# Mutating a minibinder against holo-[acyl-carrier-protein] synthase

The target was holo-[acyl-carrier-protein] synthase from Mycoplasmoides gallisepticum, or possibly one domain of it. The binding site lay mostly across its beta strands, a hydrophobic surface bordered by polar and charged side chains.

Target sequence: MIIGVGIDVVSIDRFQAKKSDEFIKKLLTEHEQNKYKTVIGESNQNIFLAIRWSLKEAIFKALKTWDEFTQLEIRKIHGAYECSLNEKIKLHLSISHEGQRLVAMAVAERI

The starting minibinder had 69 residues and met the site with an N-terminal loop and two helices.

Starting sequence: DFLERIFLRFDYSPELEEELRESYRVLERYIKEFRRENKEDFSEESRKFMKELEKFKKFLERLLSFFQQ

Here is the predicted structure of the unmutated complex.
């Protein structure tokens, strides 16, 4: 049963100047930070950060809840983005980007 | 692509309906702006992105159709 939907749109180039340790620790869990450290190139880093920001923003909108970004952990499994909350809520994530434009959608479903 | 495979069942609330309508307005405005800014751009990348935006829009329209009584 769907309980919420969220959409977030961002410009990827916003993240060119958002790579301080403080920002990274506010946005990313430790697991995500370990993944981030393996990303090669500033453009790919911008995309990595934009994806996590926009998916987490979309999730908060879908849940009607604002919390710290580190309460959410985005994983890419078999080419799809996933985020596990608990056994009662399933999150469905979709993202698309072209050039500097990125759109993310999150659908919250009660199991 | 979960947008086409998800079962459309709602735990209806006025808050959910308002959230869906706001998300639709945001997306619709974004699509309008993208079309205006890319009116002469026929690249494959721009067409693919517009196609994805239209999929999101159609998904929201399907959800909103359940509130029309």
């Amino acid at each position: 049963m769907i309980i919420g939907v969220g959409i977030d749109v961002v410009s990827i180039d916003r993240f060119q100047a958002k790579k301080s340790d403080e920002f990274i620790k506010k946005l990313l869990t430790e697991h995500e930070q370990n993944k981030y450290k393996t990303v090669i190139g500033e453009s790919n880093q911008n995309i990595f950060l934009a994806i996590r920001w926009s998916l987490k923003e979309a999730i908060f909108k879908a849940l009607k809840t604002w919390d710290e970004f580190t309460q959410l952990e985005i994983r890419k499994i078999h080419g799809a983005y996933e985020c596990s909350l608990n056994e009662k809520i399933k999150l469905h994530l979709s993202i698309s980007h072209e050039g500097q434009r990125l759109v993310a959608m999150a659908v919250a479903e009660r199991i | 692509d979960f947008l086409e495979r998800i079962f459309l069942r709602f735990d209806y609330s006025p808050e959910l309906e308002e959230e869906l309508r706001e998300s639709y307005r945001v997306l619709e405005r974004y699509i309008k702006e993208f079309r205006r800014e890319n009116k002469e751009d026929f690249s494959e990348e721009s067409r693919k992105f517009m196609k994805e935006l239209e999929k999101f829009k159609k998904f929201l329209e399907r959800l909103l159709s359940f509130f029309q009584q």

Each variant was built from the best design so far, the incumbent, and compared with it. All structures and outcomes came from computational assessment of the interface, with nothing measured in the lab.

## L to F at position 63

Changing L to F at position 63 ranked worse. In the second helix, L63 had only grazed the target's I2 and V5. The variant could not be placed reliably, so its contacts offered no explanation.

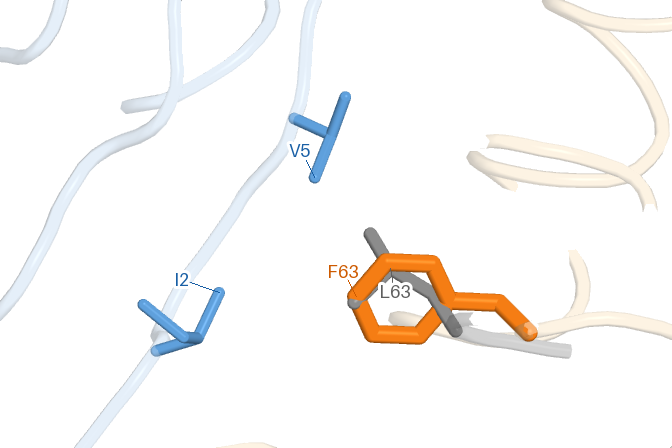
L to F at position 63 near target I2 and V5, with the old side chain gray, the new one orange and target residues blue. Throughout, dashed lines are the polar contacts of just the one model drawn; the text goes by what most predictions agree on, which may be fewer bonds.

## F to I at position 2

With F to I at position 2, the design was less likely to bind, by the model. The loop's F2 had rested against target H92, L93, S94 and V107. Isoleucine left the binding arrangement uncertain, suggesting that the broad ring helped anchor the loop.

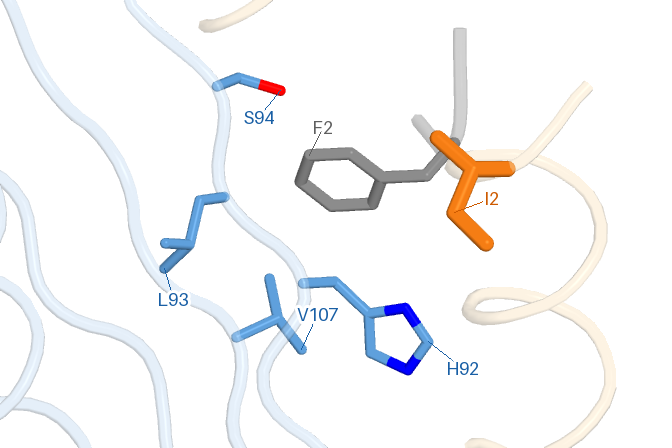
F to I at position 2, with target H92, L93, S94 and V107.

## E to G at position 45

The mutation E to G at position 45 ranked better and was carried forward. This second-helix position only brushed target E98, before and after. Removing a negative charge near another may have eased repulsion, though the contacts did not establish that.

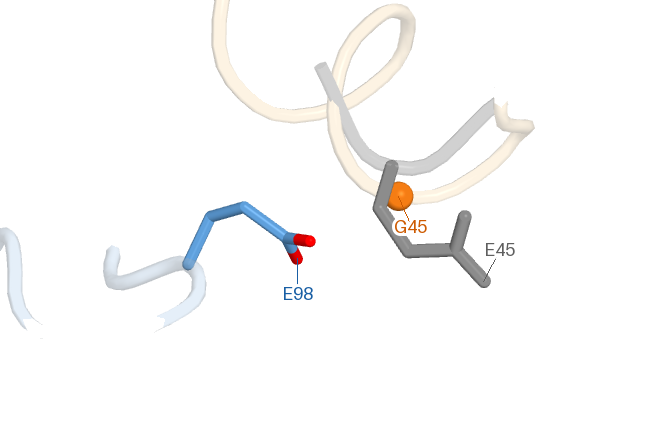
E to G at position 45, beside target E98.

## F to L at position 2

Switching F to L at position 2 was predicted to diminish binding. Leucine still reached target H92 but lost L93, S94 and V107. Although hydrophobic, it apparently lacked the breadth to span that patch.

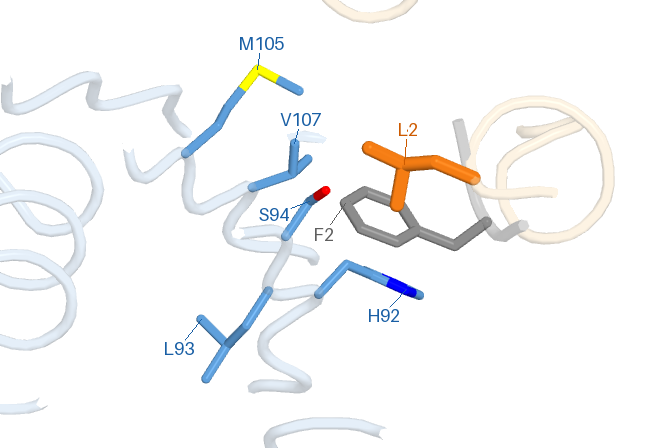
F to L at position 2, with target H92, L93, S94, M105 and V107.

## S to V at position 23

The variant with S to V at position 23 ranked about the same and was not kept. On the first helix, valine settled against target V5 and I7, which serine had only skimmed. Other contacts shifted both ways: binder R9 gained a salt bridge to target E109, for instance, while binder F2 lost target V107. The gains and losses may have cancelled.

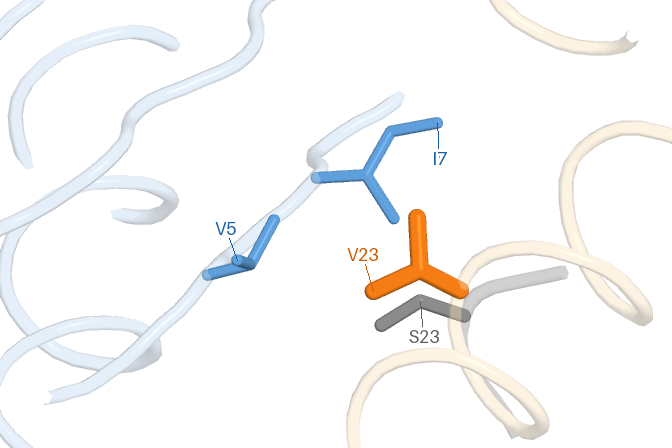
S to V at position 23, with target V5 and I7.

## L to I at position 53

Mutating L to I at position 53 ranked worse. Either side chain reached target V103 from the second helix, but with isoleucine, binder F49 lost touch with target R101. Branching closer to the backbone may have disturbed that neighbor.

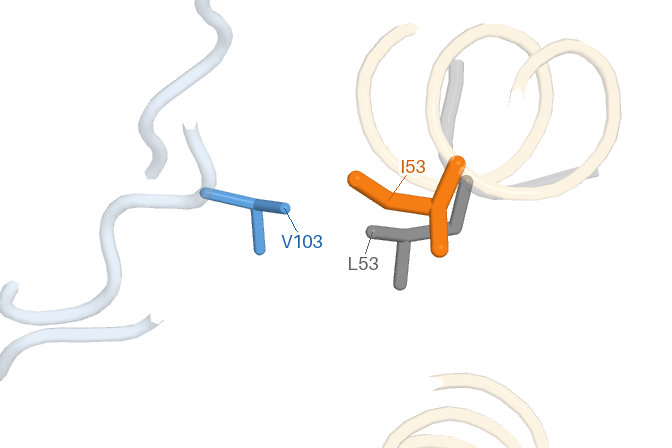
L to I at position 53, beside target V103.

## F to M at position 56

F to M at position 56 was predicted to boost binding, making this variant the incumbent. Both second-helix residues lay against target S94, V103 and M105, so the contacts did not explain the gain. Flexible methionine may have fitted that surface more comfortably than a rigid ring.

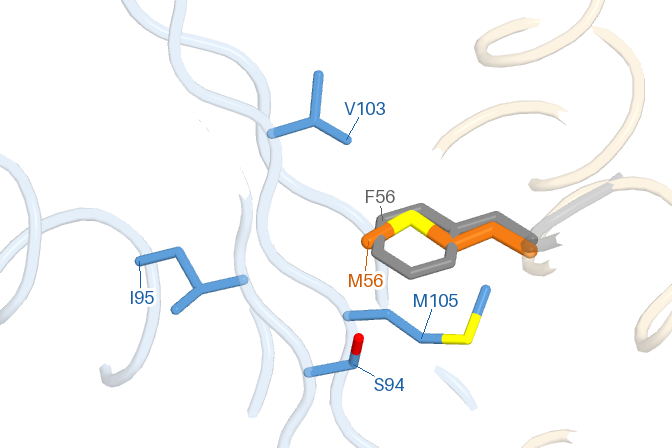
F to M at position 56, with target S94, I95, V103 and M105.

## E to Q at position 19

By the model, E to Q at position 19 made binding more likely, and the mutation stayed. On the first helix, E19 had touched target G4 and V5, hydrogen-bonded to the V5 backbone and formed a salt bridge with K64. Glutamine traded that bridge for a hydrogen bond to the backbone of target K61. Its amide can donate to a backbone carbonyl, which charged glutamate cannot, and this plausibly accounted for the gain.

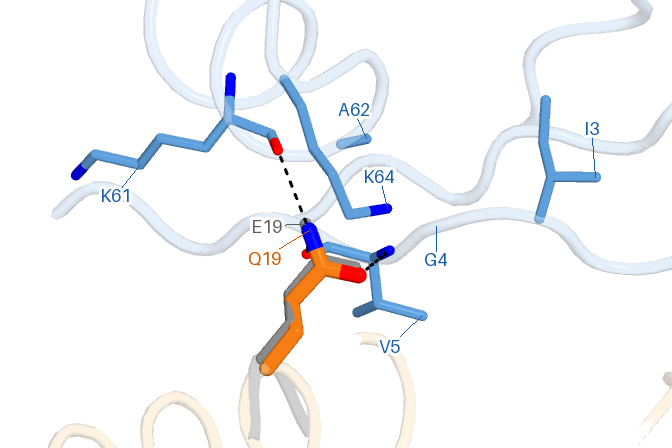
E to Q at position 19, with target G4, V5, K61 and K64.

## F to V at position 2

The variant carrying F to V at position 2 ranked worse. Valine retained only H92 from the target patch that phenylalanine had covered, again pointing to a need for a larger surface in this part of the loop.

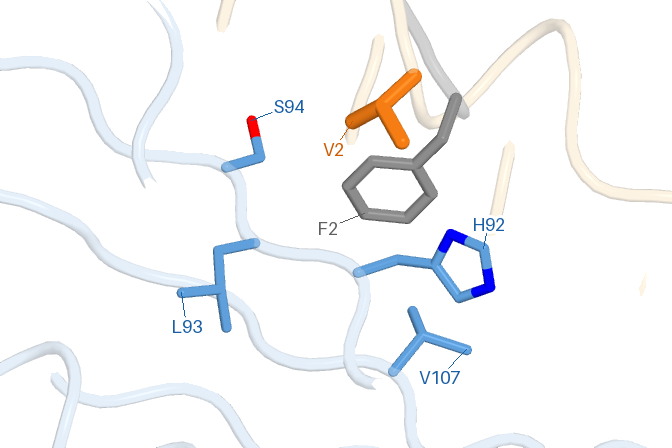
F to V at position 2, with target H92, L93, S94 and V107.

## F to D at position 10

Changing F to D at position 10 was predicted to diminish binding sharply. The loop's F10 had leaned on target I2, whereas aspartate found no lasting partner. Binder L16 picked up target G4, but binder F2 lost target L93, S94 and V107. Replacing a hydrophobic contact with a charge seemed to unsettle the wider loop.

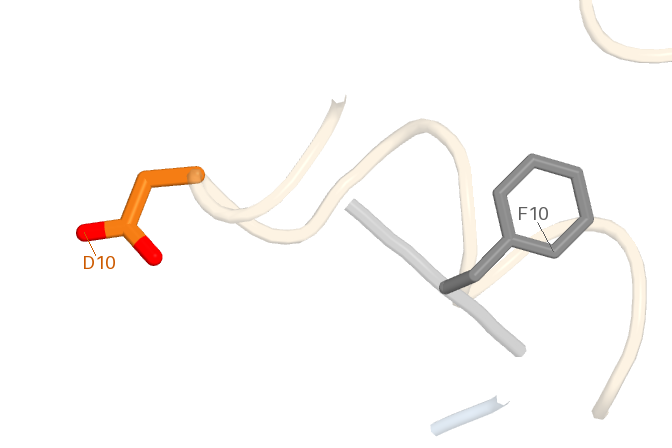
F to D at position 10, with the old binder laid onto the new pose and no target residue close enough to draw.

## F to L at position 2, on a later incumbent

Applied to the updated incumbent, F to L at position 2 ranked far worse. As before, leucine held target H92 and gave up L93, S94 and V107. These contacts did not reveal why the penalty was larger this time.

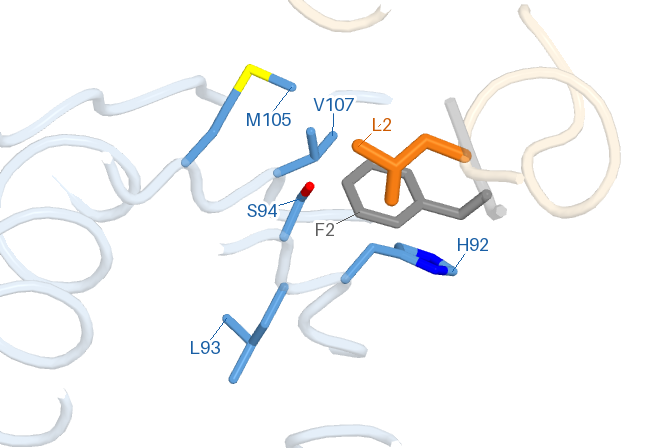
F to L at position 2, with target H92, L93, S94, M105 and V107.

## Y to L at position 30

Y to L at position 30 ranked better and joined the incumbent. Leucine preserved tyrosine's contacts with target V9, R101 and V103. Along the same first helix, L16 reached target G4, V26 reached target I7, and E33 formed a salt bridge with target R101. The smaller side chain may have let the helix sit more snugly.

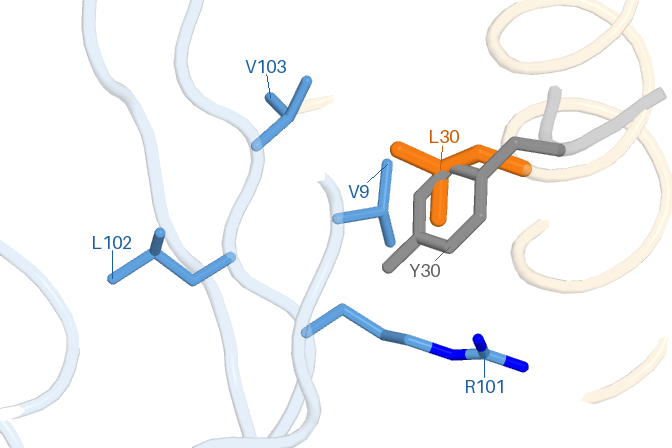
Y to L at position 30, with target V9, R101, L102 and V103.

## F to V at position 49

After F to V at position 49, the design was far less likely to bind, by the model. From the second helix, F49 had covered target S96, H97, E98, R101 and V103. No dependable arrangement emerged with valine, which was probably too short to replace so wide an anchor.

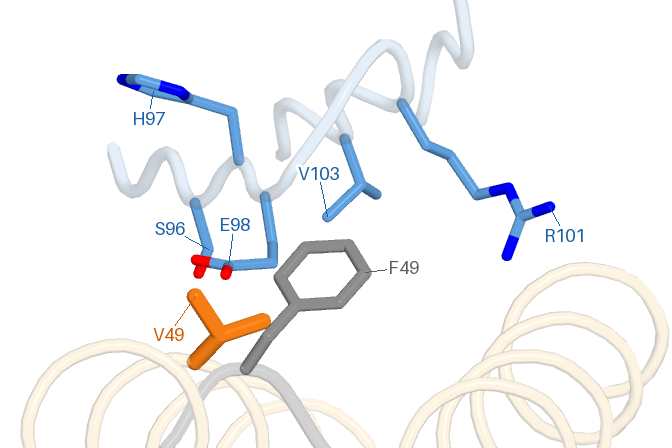
F to V at position 49, with target S96, H97, E98, R101 and V103.

## Q to N at position 19

Q to N at position 19 left the ranking essentially unchanged, so glutamine remained. Asparagine kept the hydrogen bonds to the backbone of target V5 and K61, although binder L16 lost target G4. The amide appeared to matter more than the length of the side chain.

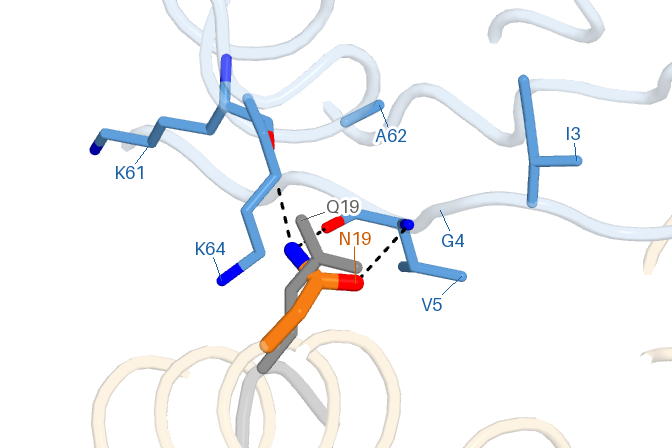
Q to N at position 19, with target V5, K61 and K64.

## E to R at position 33

The mutation E to R at position 33 was predicted to diminish binding. Arginine still touched target R101 from the first helix, but replaced a salt bridge with neighboring positive charges, which probably repelled. Binder L30 and F34 also lost contact with that target residue.

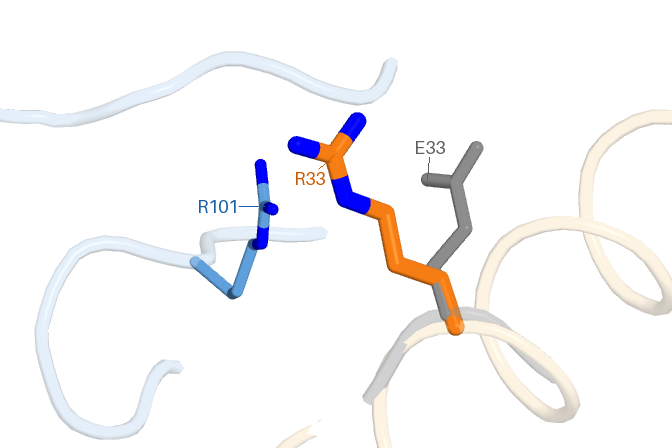
E to R at position 33, beside target R101.

## E to Y at position 33

E to Y at position 33 also ranked worse. Tyrosine made no persistent contact, and binder F34 again lost target R101. Since a neutral replacement suffered too, glutamate's salt bridge itself seemed useful.

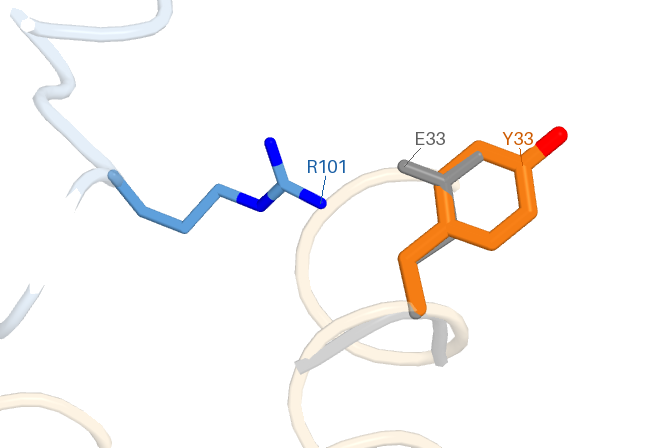
E to Y at position 33, beside target R101.

## I to L at position 6 and L to A at position 20

Together, I to L at position 6 and L to A at position 20 ranked better, and both were kept. The loop's new L6 maintained contact with target I2 and H92, while A20 in the first helix largely gave up leucine's contact with target V5. Elsewhere, binder L3 reached target S94, and binder Q19 added a hydrogen bond to the backbone of target A62. Neither mutation was tried alone, so the credit could not be divided.

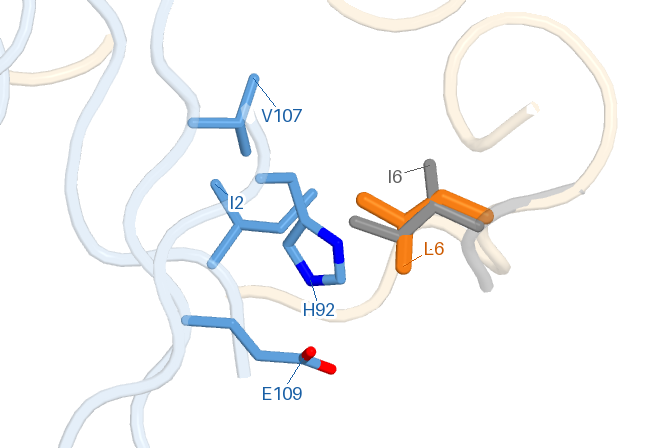
I to L at position 6, with target I2, H92, V107 and E109.

## L to Y at position 3 and D to P at position 11

Combining L to Y at position 3 with D to P at position 11 made binding less likely, by the model. In the loop, Y3 lost leucine's contact with target S94, while P11 touched target M1 as aspartate had. Binder F2 slipped off target L93, S94 and V107, a plausible cause of the drop that either mutation could have triggered.

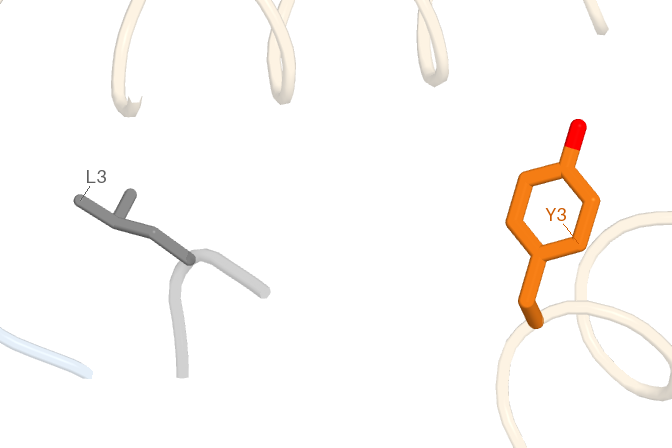
L to Y at position 3, with the old binder laid onto the new pose and no target residue close enough to draw.

## L to F at position 30

With L to F at position 30, the variant ranked about level, and the incumbent stood. Phenylalanine met target V9, R101 and V103, as leucine had. A new salt bridge from binder E18 to target K64 may have offset the loss of binder E33's bridge to target R101 and binder F34's contact with target E98.

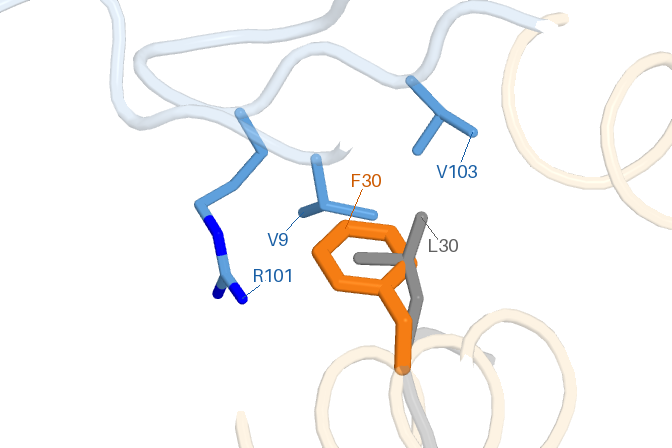
L to F at position 30, with target V9, R101 and V103.

## The final design and what the target wants

The best design ranked far better than the start and had a confidently predicted interface. Its new residues were L6, Q19, A20, L30, G45 and M56.

Final sequence: DFLERLFLRFDYSPELEEQARESYRVLERLIKEFRRENKEDFSEGSRKFMKELEKMKKFLERLLSFFQQ

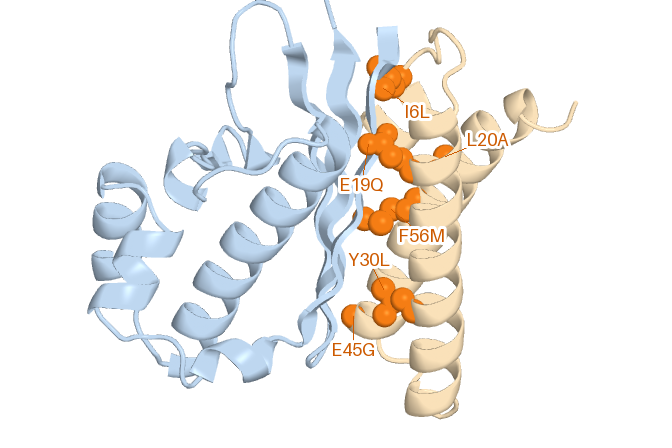
The final complex, with the target pale blue, the binder pale orange and side chains that differ from the start as orange spheres.

The predictions favored phenylalanines at binder positions 2 and 49, spread over the target patches around H92 and H97 respectively, with hydrophobic F10 supporting the loop against target I2. On the helices, they preferred methionine to phenylalanine at 56, leucine to isoleucine at 53, and leucine to tyrosine at 30, where phenylalanine did about as well as leucine.

Near the target's polar groups, they favored an amide at binder position 19 to hydrogen-bond with the backbone, glutamate at 33 opposite target R101, and glycine over glutamate at 45 near target E98. The changes to avoid, by the model, were smaller aliphatic residues at 2 or 49, aspartate at 10, a positive charge facing target R101, and loop mutations that pulled binder F2 off most of its patch.